The target is the thiamine biosynthesis protein ThiS from Planctomycetota.

Target sequence: MTMLRINGTDREFPAGIPHTLTELLEQLGINQATVVAEIDGKIVERQSFAQTRLSSGQAVELVRFVGGG

Starting binder sequence: LYELFERVVKAKSPEEAVSLVNEMYESLKKKGEVTPENMAIVVAGMIKMIRKFPGNLDKMLSLMKSEKMKNIFKKVVEQVKANPGGKPIVEFPQ

Folding the sequences together gives this model.
Amino acid sequence: MTMLRINGTDREFPAGIPHTLTELLEQLGINQATVVAEIDGKIVERQSFAQTRLSSGQAVELVRFVGGG
Amino acid sequence: LYELFERVVKAKSPEEAVSLVNEMYESLKKKGEVTPENMAIVVAGMIKMIRKFPGNLDKMLSLMKSEKMKNIFKKVVEQVKANPGGKPIVEFPQ
Repeated sequence: MTMLRINGTDREFPAGIPHTLTELLEQLGINQATVVAEIDGKIVERQSFAQTRLSSGQAVELVRFVGGG
Repeated sequence: LYELFERVVKAKSPEEAVSLVNEMYESLKKKGEVTPENMAIVVAGMIKMIRKFPGNLDKMLSLMKSEKMKNIFKKVVEQVKANPGGKPIVEFPQ
């Protein structure tokens, strides 16, 4: 079984973790245009989400802001 | 702003973490860049310090410089404490 730590909680992915941050967000039902993501202590730029590969055991923090510009 | 966030991740005391988060907000305020997107990064810093120093929440709250920051921190603490079950999405009300 593979896991990611998402927002402080371990989550299992029986069929395998999503390959990229974009795929993770799609599985969680989160619009990637509305979130700030951090992996292993670094903010990930939104334009890099589709190229950011995930590894089992990583810690991901997702922070969503709400509010129209 | 991202550099200050990385320093929060490395902070070794609650006082240091709060000082860095205060600086994140004050820098944005000085530049007129207090936007929801930038504030999400400030909130990410708050989440990191809450996870690192859970026994010092009252102290960290007292060290925040502005009432807006204190109010935001209280909301973030509630969301982290209520259930970290993968849903720390935090609204920025203004």

All structures and effects described here are computed predictions, and none has been confirmed by experiment.

## Variant 1

Problem: The binder's P36 rests on target F65, while its R51 salt-bridges target E61 and hydrogen-bonds to the N7 backbone. What follows from P to S at position 36 and R to L at position 51?

Solution: The pair is predicted to destabilize the complex, so the starting design remains the parent. The pose shifts, and S36 keeps F65 while hydrogen-bonding to target G67. L51 has no steady partner, suggesting that arginine's polar contacts are missed.

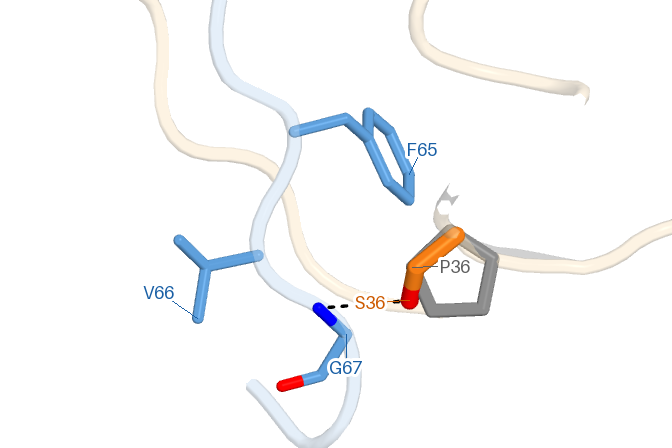
P to S at position 36, old side chain gray and new orange, with target F65, V66 and G67 in blue. Each close-up shows one of several predicted models, with close polar atoms joined by dashes; the discussion ignores those that don't recur across predictions.

## Variant 2

Problem: Binder I41 and V43 lie against target V36 and V63, respectively; I89 grazes target L62 and R64, and F92 grazes V66. What if we combine I to V at position 41, V to E at 43, I to M at 89 and F to L at 92?

Solution: Predicted destabilization leaves the parent in place. No reliable pose emerges, so a charge beside hydrophobic V63 is only one possible cause.

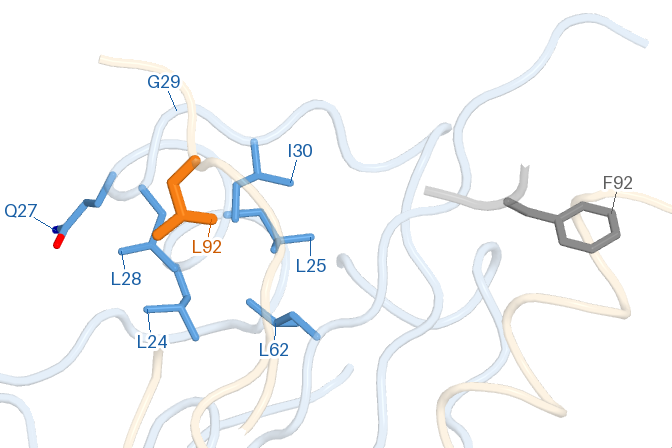
F to L at position 92, overlaid on the parent's pose, with target L28, I30 and L62.

## Variant 3

Problem: Binder F5 contacts target E38 and I43, and E37 meets target R46 and F65. Binder V90 and F92 skim target V66, with V90 also near R64. How do F to M at position 5, E to L at 37, V to S at 90 and F to Y at 92 fare?

Solution: They are predicted to destabilize the complex and are dropped. Leucine cannot keep the R46 salt bridge, but the pose is too uncertain to assign blame.

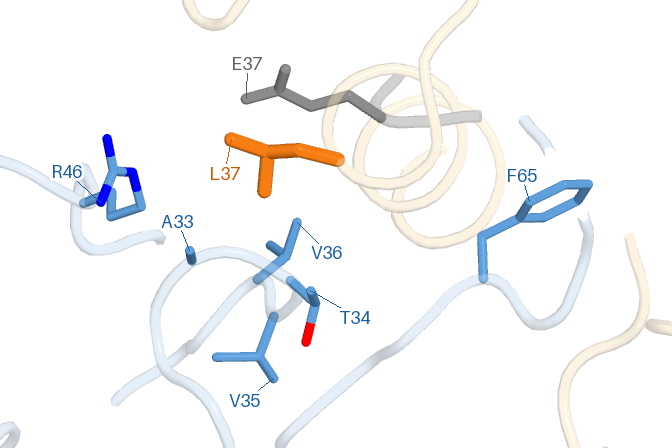
E to L at position 37, with target V36, R46 and F65.

## Variant 4

Problem: Binder F5, E37 and R51 have the contacts above, and loop residue P84 brushes target T9. What about F to L at position 5, E to V at 37, R to F at 51 and P to Q at 84?

Solution: The parent stays, as this set is predicted to destabilize the complex. Removing salt-bridging side chains may contribute, though there is no dependable pose to check.

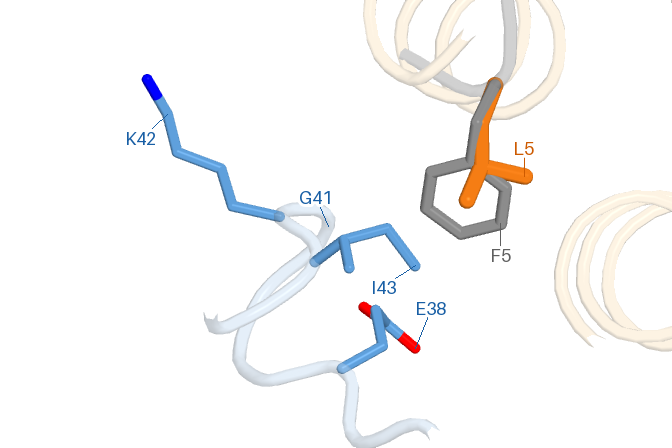
F to L at position 5, overlaid on the parent's pose, with target E38, G41, K42 and I43.

## Variant 5

Problem: Y2, in the binder's first helix, leans on target I43 and E45. What does Y to K at position 2 do?

Solution: It is predicted to stabilize the complex, making this variant the parent. K2 keeps I43 and salt-bridges E45, while binder I47 gains target E61. Lysine probably suits the site because its hydrocarbon stem can pack while its tip pairs with the acid.

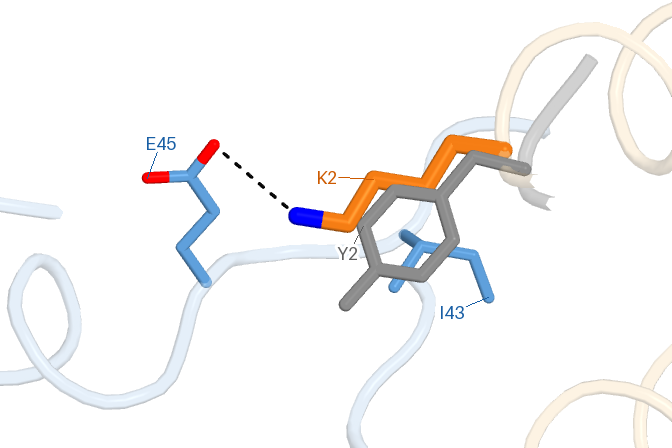
Y to K at position 2, with target I43 and E45.

## Variant 6

Problem: In this parent, strand residue I89 makes backbone hydrogen bonds with target L62 and R64. Does I to V at position 89 matter?

Solution: Predicted stability is essentially unchanged, and the parent is kept. V89 only grazes R64, so the contacts do not explain the tolerance.

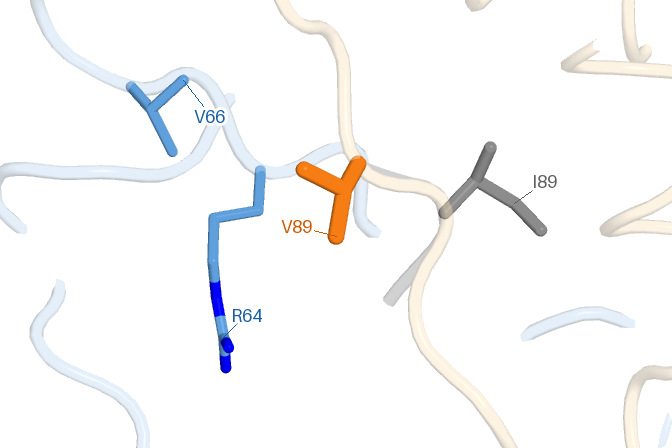
I to V at position 89, with target R64 and V66.

## Variant 7

Problem: Binder I41 sits against target V36 and I43, and P93 skims target V66. What comes of I to Y at position 41 with P to M at position 93?

Solution: They are predicted to destabilize the complex greatly and are discarded. Y41 retains both partners and M93 reaches target G69, but binder F5, E37 and A40 lose contacts. Tyrosine's bulk may disturb the packing, though neither mutation is tested alone.

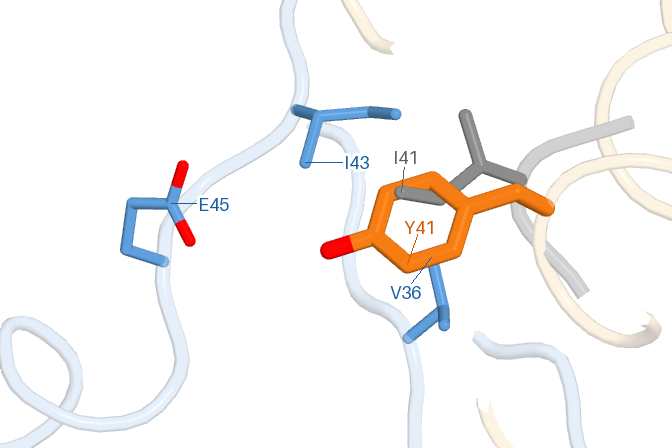
I to Y at position 41, with target V36, I43 and E45.

## Variant 8

Problem: R51, in the binder's third helix, pairs with target E61. What happens with R to A at position 51?

Solution: This single mutation is predicted to destabilize the complex, so arginine stays. A51 makes no lasting contact, and packing around target F65 rearranges. The lost salt bridge is the likely cost, consistent with variants 1 and 4.

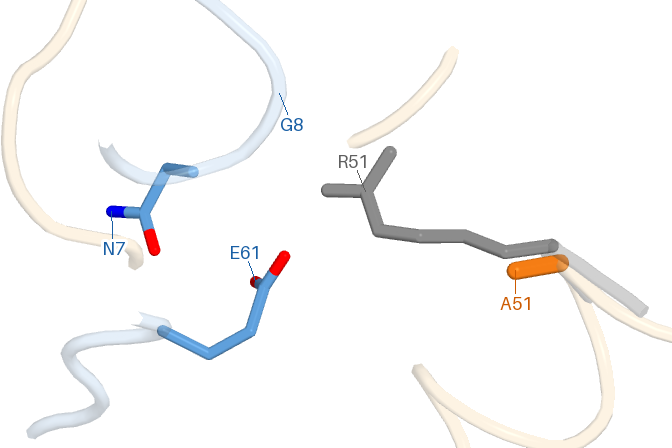
R to A at position 51, with target N7, G8 and E61.

## Variant 9

Problem: Binder K2 engages target I43 and E45, while P88 nestles against target I30, L62 and R64. How do K to I at position 2 and P to V at position 88 compare?

Solution: The prediction is a destabilized complex, and neither is retained. V88 bonds to the R64 backbone, but binder K87 and I89 lose hydrogen bonds. I2 keeps only I43, so the missing E45 salt bridge plausibly contributes.

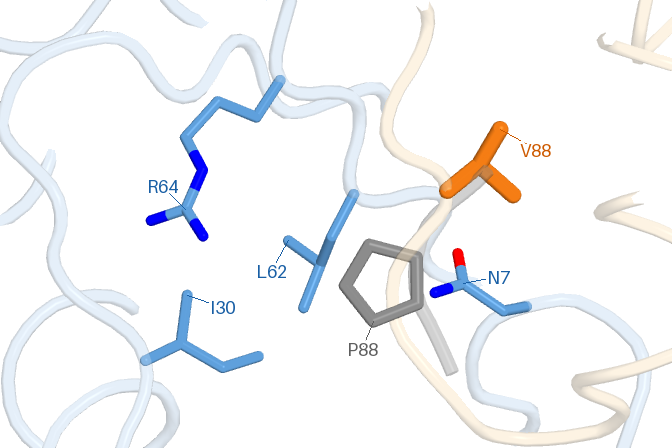
P to V at position 88, with target N7, I30, L62 and R64.

## Variant 10

Problem: Binder F5 covers target E38, G41, K42 and I43, and P36 touches target F65 and V66. What results from F to V at position 5 and P to L at position 36?

Solution: Together they are predicted to destabilize the complex, and the parent stands. L36 contacts target F65 and G67, while V5 reaches only I43. Valine may be too small for this patch.

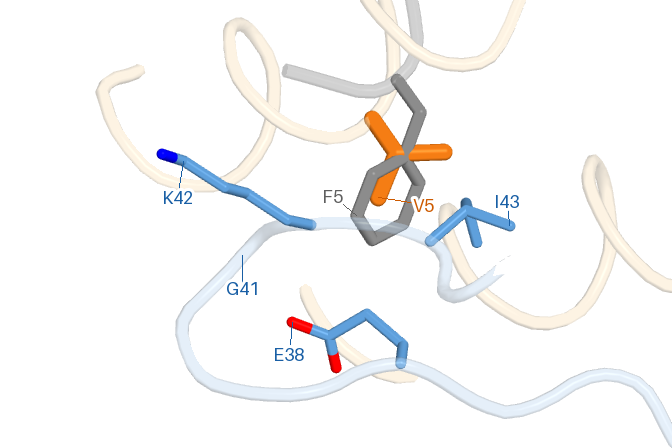
F to V at position 5, with target E38, G41, K42 and I43.

## Variant 11

Problem: Binder I47 touches target E61, and P88 still meets target I30, L62 and R64. What if I to T at position 47 accompanies P to V at position 88?

Solution: This variant is predicted to destabilize the complex and is set aside. T47 keeps E61, and V88 makes backbone bonds with L62 and R64. Binder K87 and I89 again lose hydrogen bonds, perhaps a poor trade, though threonine could also be responsible.

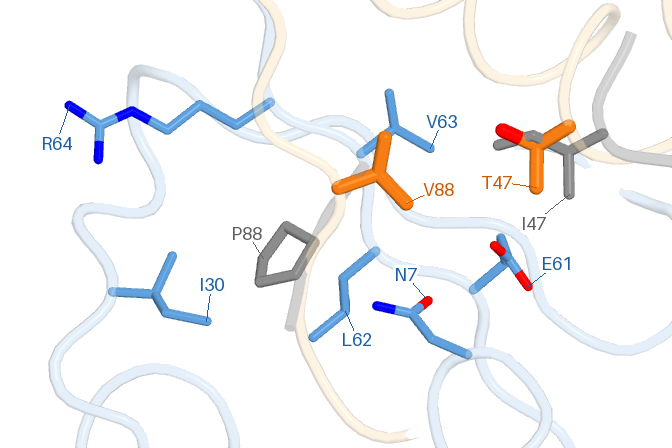
P to V at position 88 and I to T at position 47, with target E61, L62 and R64.

## Variant 12

Problem: A44, in the binder's third helix, scarcely reaches target I43 and V63, and F92 has no steady contact. What do A to L at position 44 and F to P at position 92 bring?

Solution: They are predicted to stabilize the complex, and both enter the parent. L44 spans target V36, E38, E61 and V63, while P92 remains unengaged. Leucine filling space over the target's strands is the likelier cause, although it is not tested separately.

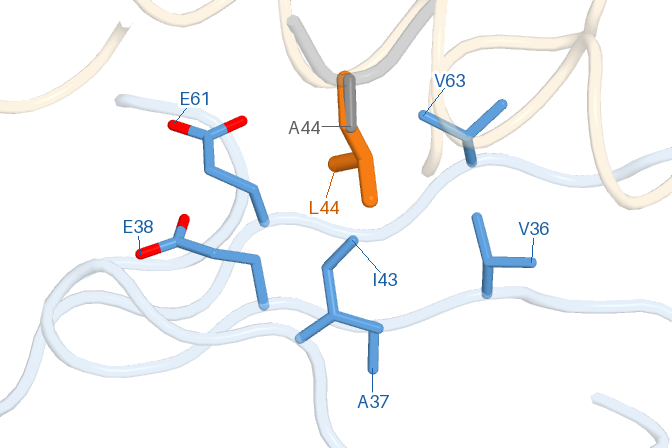
A to L at position 44, with target V36, E38, E61 and V63.

## Variant 13

Problem: Binder A82 lacks a steady partner, K87 hydrogen-bonds to target N7, P88 meets target I30, L62 and R64, and V90 brushes R64. What follows from A to S at position 82, K to A at 87, P to V at 88 and V to Y at 90?

Solution: Predicted stabilization makes this the new parent. S82 stays free, and A87 lies against L62 and R64. V88 and Y90 form backbone bonds with R64, and Y90 also bonds to target V66 and leans on F65. Better strand pairing may explain the gain, but V88 also appears in destabilizing variants and cannot take the credit alone.

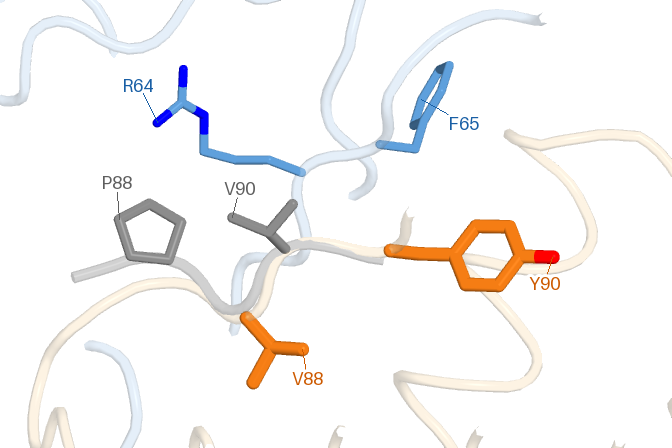
P to V at position 88 and V to Y at position 90, with target R64 and F65.

## Variant 14

Problem: Binder I89 now only skims target R64 and V66. What does I to V at position 89 do in this setting?

Solution: The complex is predicted to be about as stable, and isoleucine stays. V89 makes the same light contacts, suggesting that the extra carbon matters little.

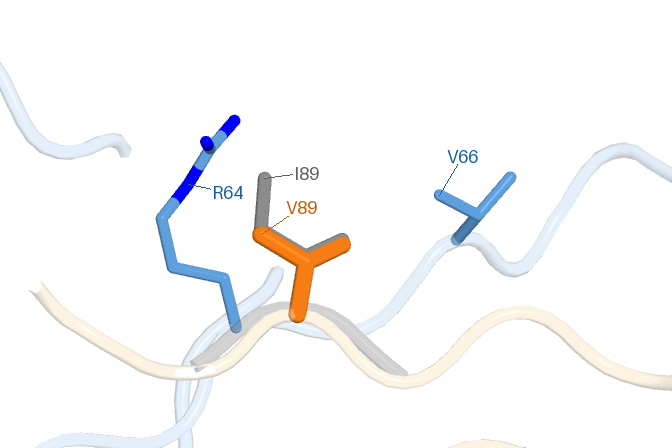
I to V at position 89, with target R64 and V66.

## Variant 15

Problem: P84, in the loop before the binder's strand, lightly touches target T9. What is the effect of I in its place, P to I at position 84?

Solution: A large destabilization is predicted, so proline is retained. I84 still brushes T9, but binder G85 loses its hydrogen bond to target N7, and packing shifts elsewhere. Proline's rigidity may hold the loop in shape.

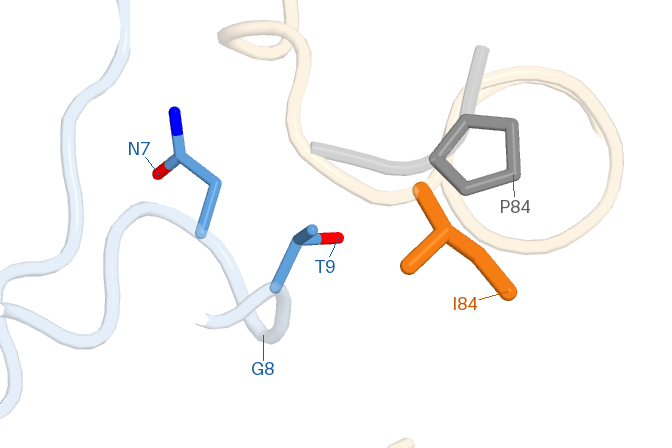
P to I at position 84, with target N7, G8 and T9.

## Variant 16

Problem: Binder loop residue A87 rests on target L62 and R64. How does A to P at position 87 fare?

Solution: Predicted stability hardly moves, and the parent is unchanged. P87 keeps both contacts, so either compact side chain seems to fit.

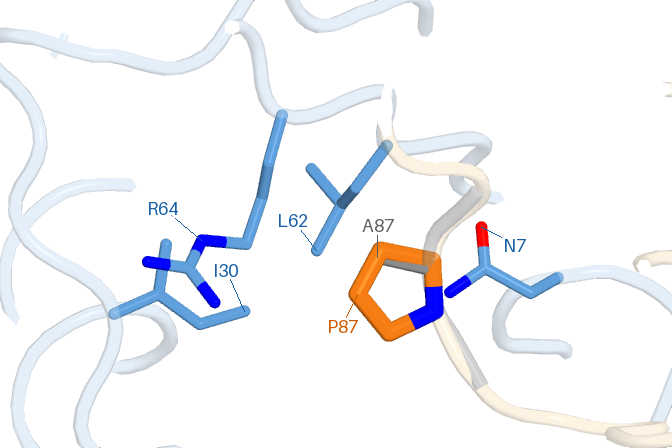
A to P at position 87, with target N7, I30, L62 and R64.

## What the predictions favor

The best design is variant 13, which also carries the mutations of variants 5 and 12. It is predicted to form a far more stable complex than the starting binder.

Final sequence: LKELFERVVKAKSPEEAVSLVNEMYESLKKKGEVTPENMAIVVLGMIKMIRKFPGNLDKMLSLMKSEKMKNIFKKVVEQVKSNPGGAVIYEPPQ

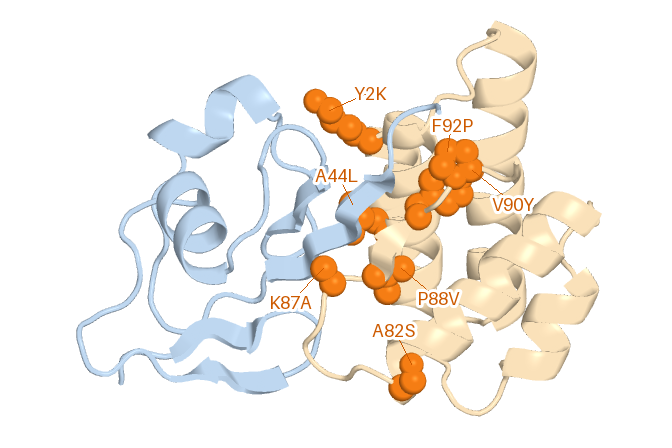
The final complex, with the target pale blue, the binder pale orange and side chains that differ from the start as orange spheres.

The predictions favor a binder helix with a nonpolar face, made of P36, A40, I41, V43 and L44, over target V36, V63 and F65. Complementary charges surround it: binder K2, E37, K48 and R51 pair with target E45, R46, E38 and E61, respectively. A broad side chain such as binder F5 covers the target loop around G41 and I43.

Alongside, binder V88 and Y90 pair through their backbones with the target strand at R64 and V66, and the tyrosine also contacts target F65. The preceding binder loop appears to need proline at 84, whereas position 87 accepts alanine or proline, and strand position 89 accepts isoleucine or valine.

The clearest changes to avoid are isoleucine at 84 and loss of arginine at 51. Less certainly, because they come with other mutations, the predictions also disfavor a bulky aromatic at 41, a negative charge at 43, a smaller side chain at 5, and removal of the charge at 2 or 37.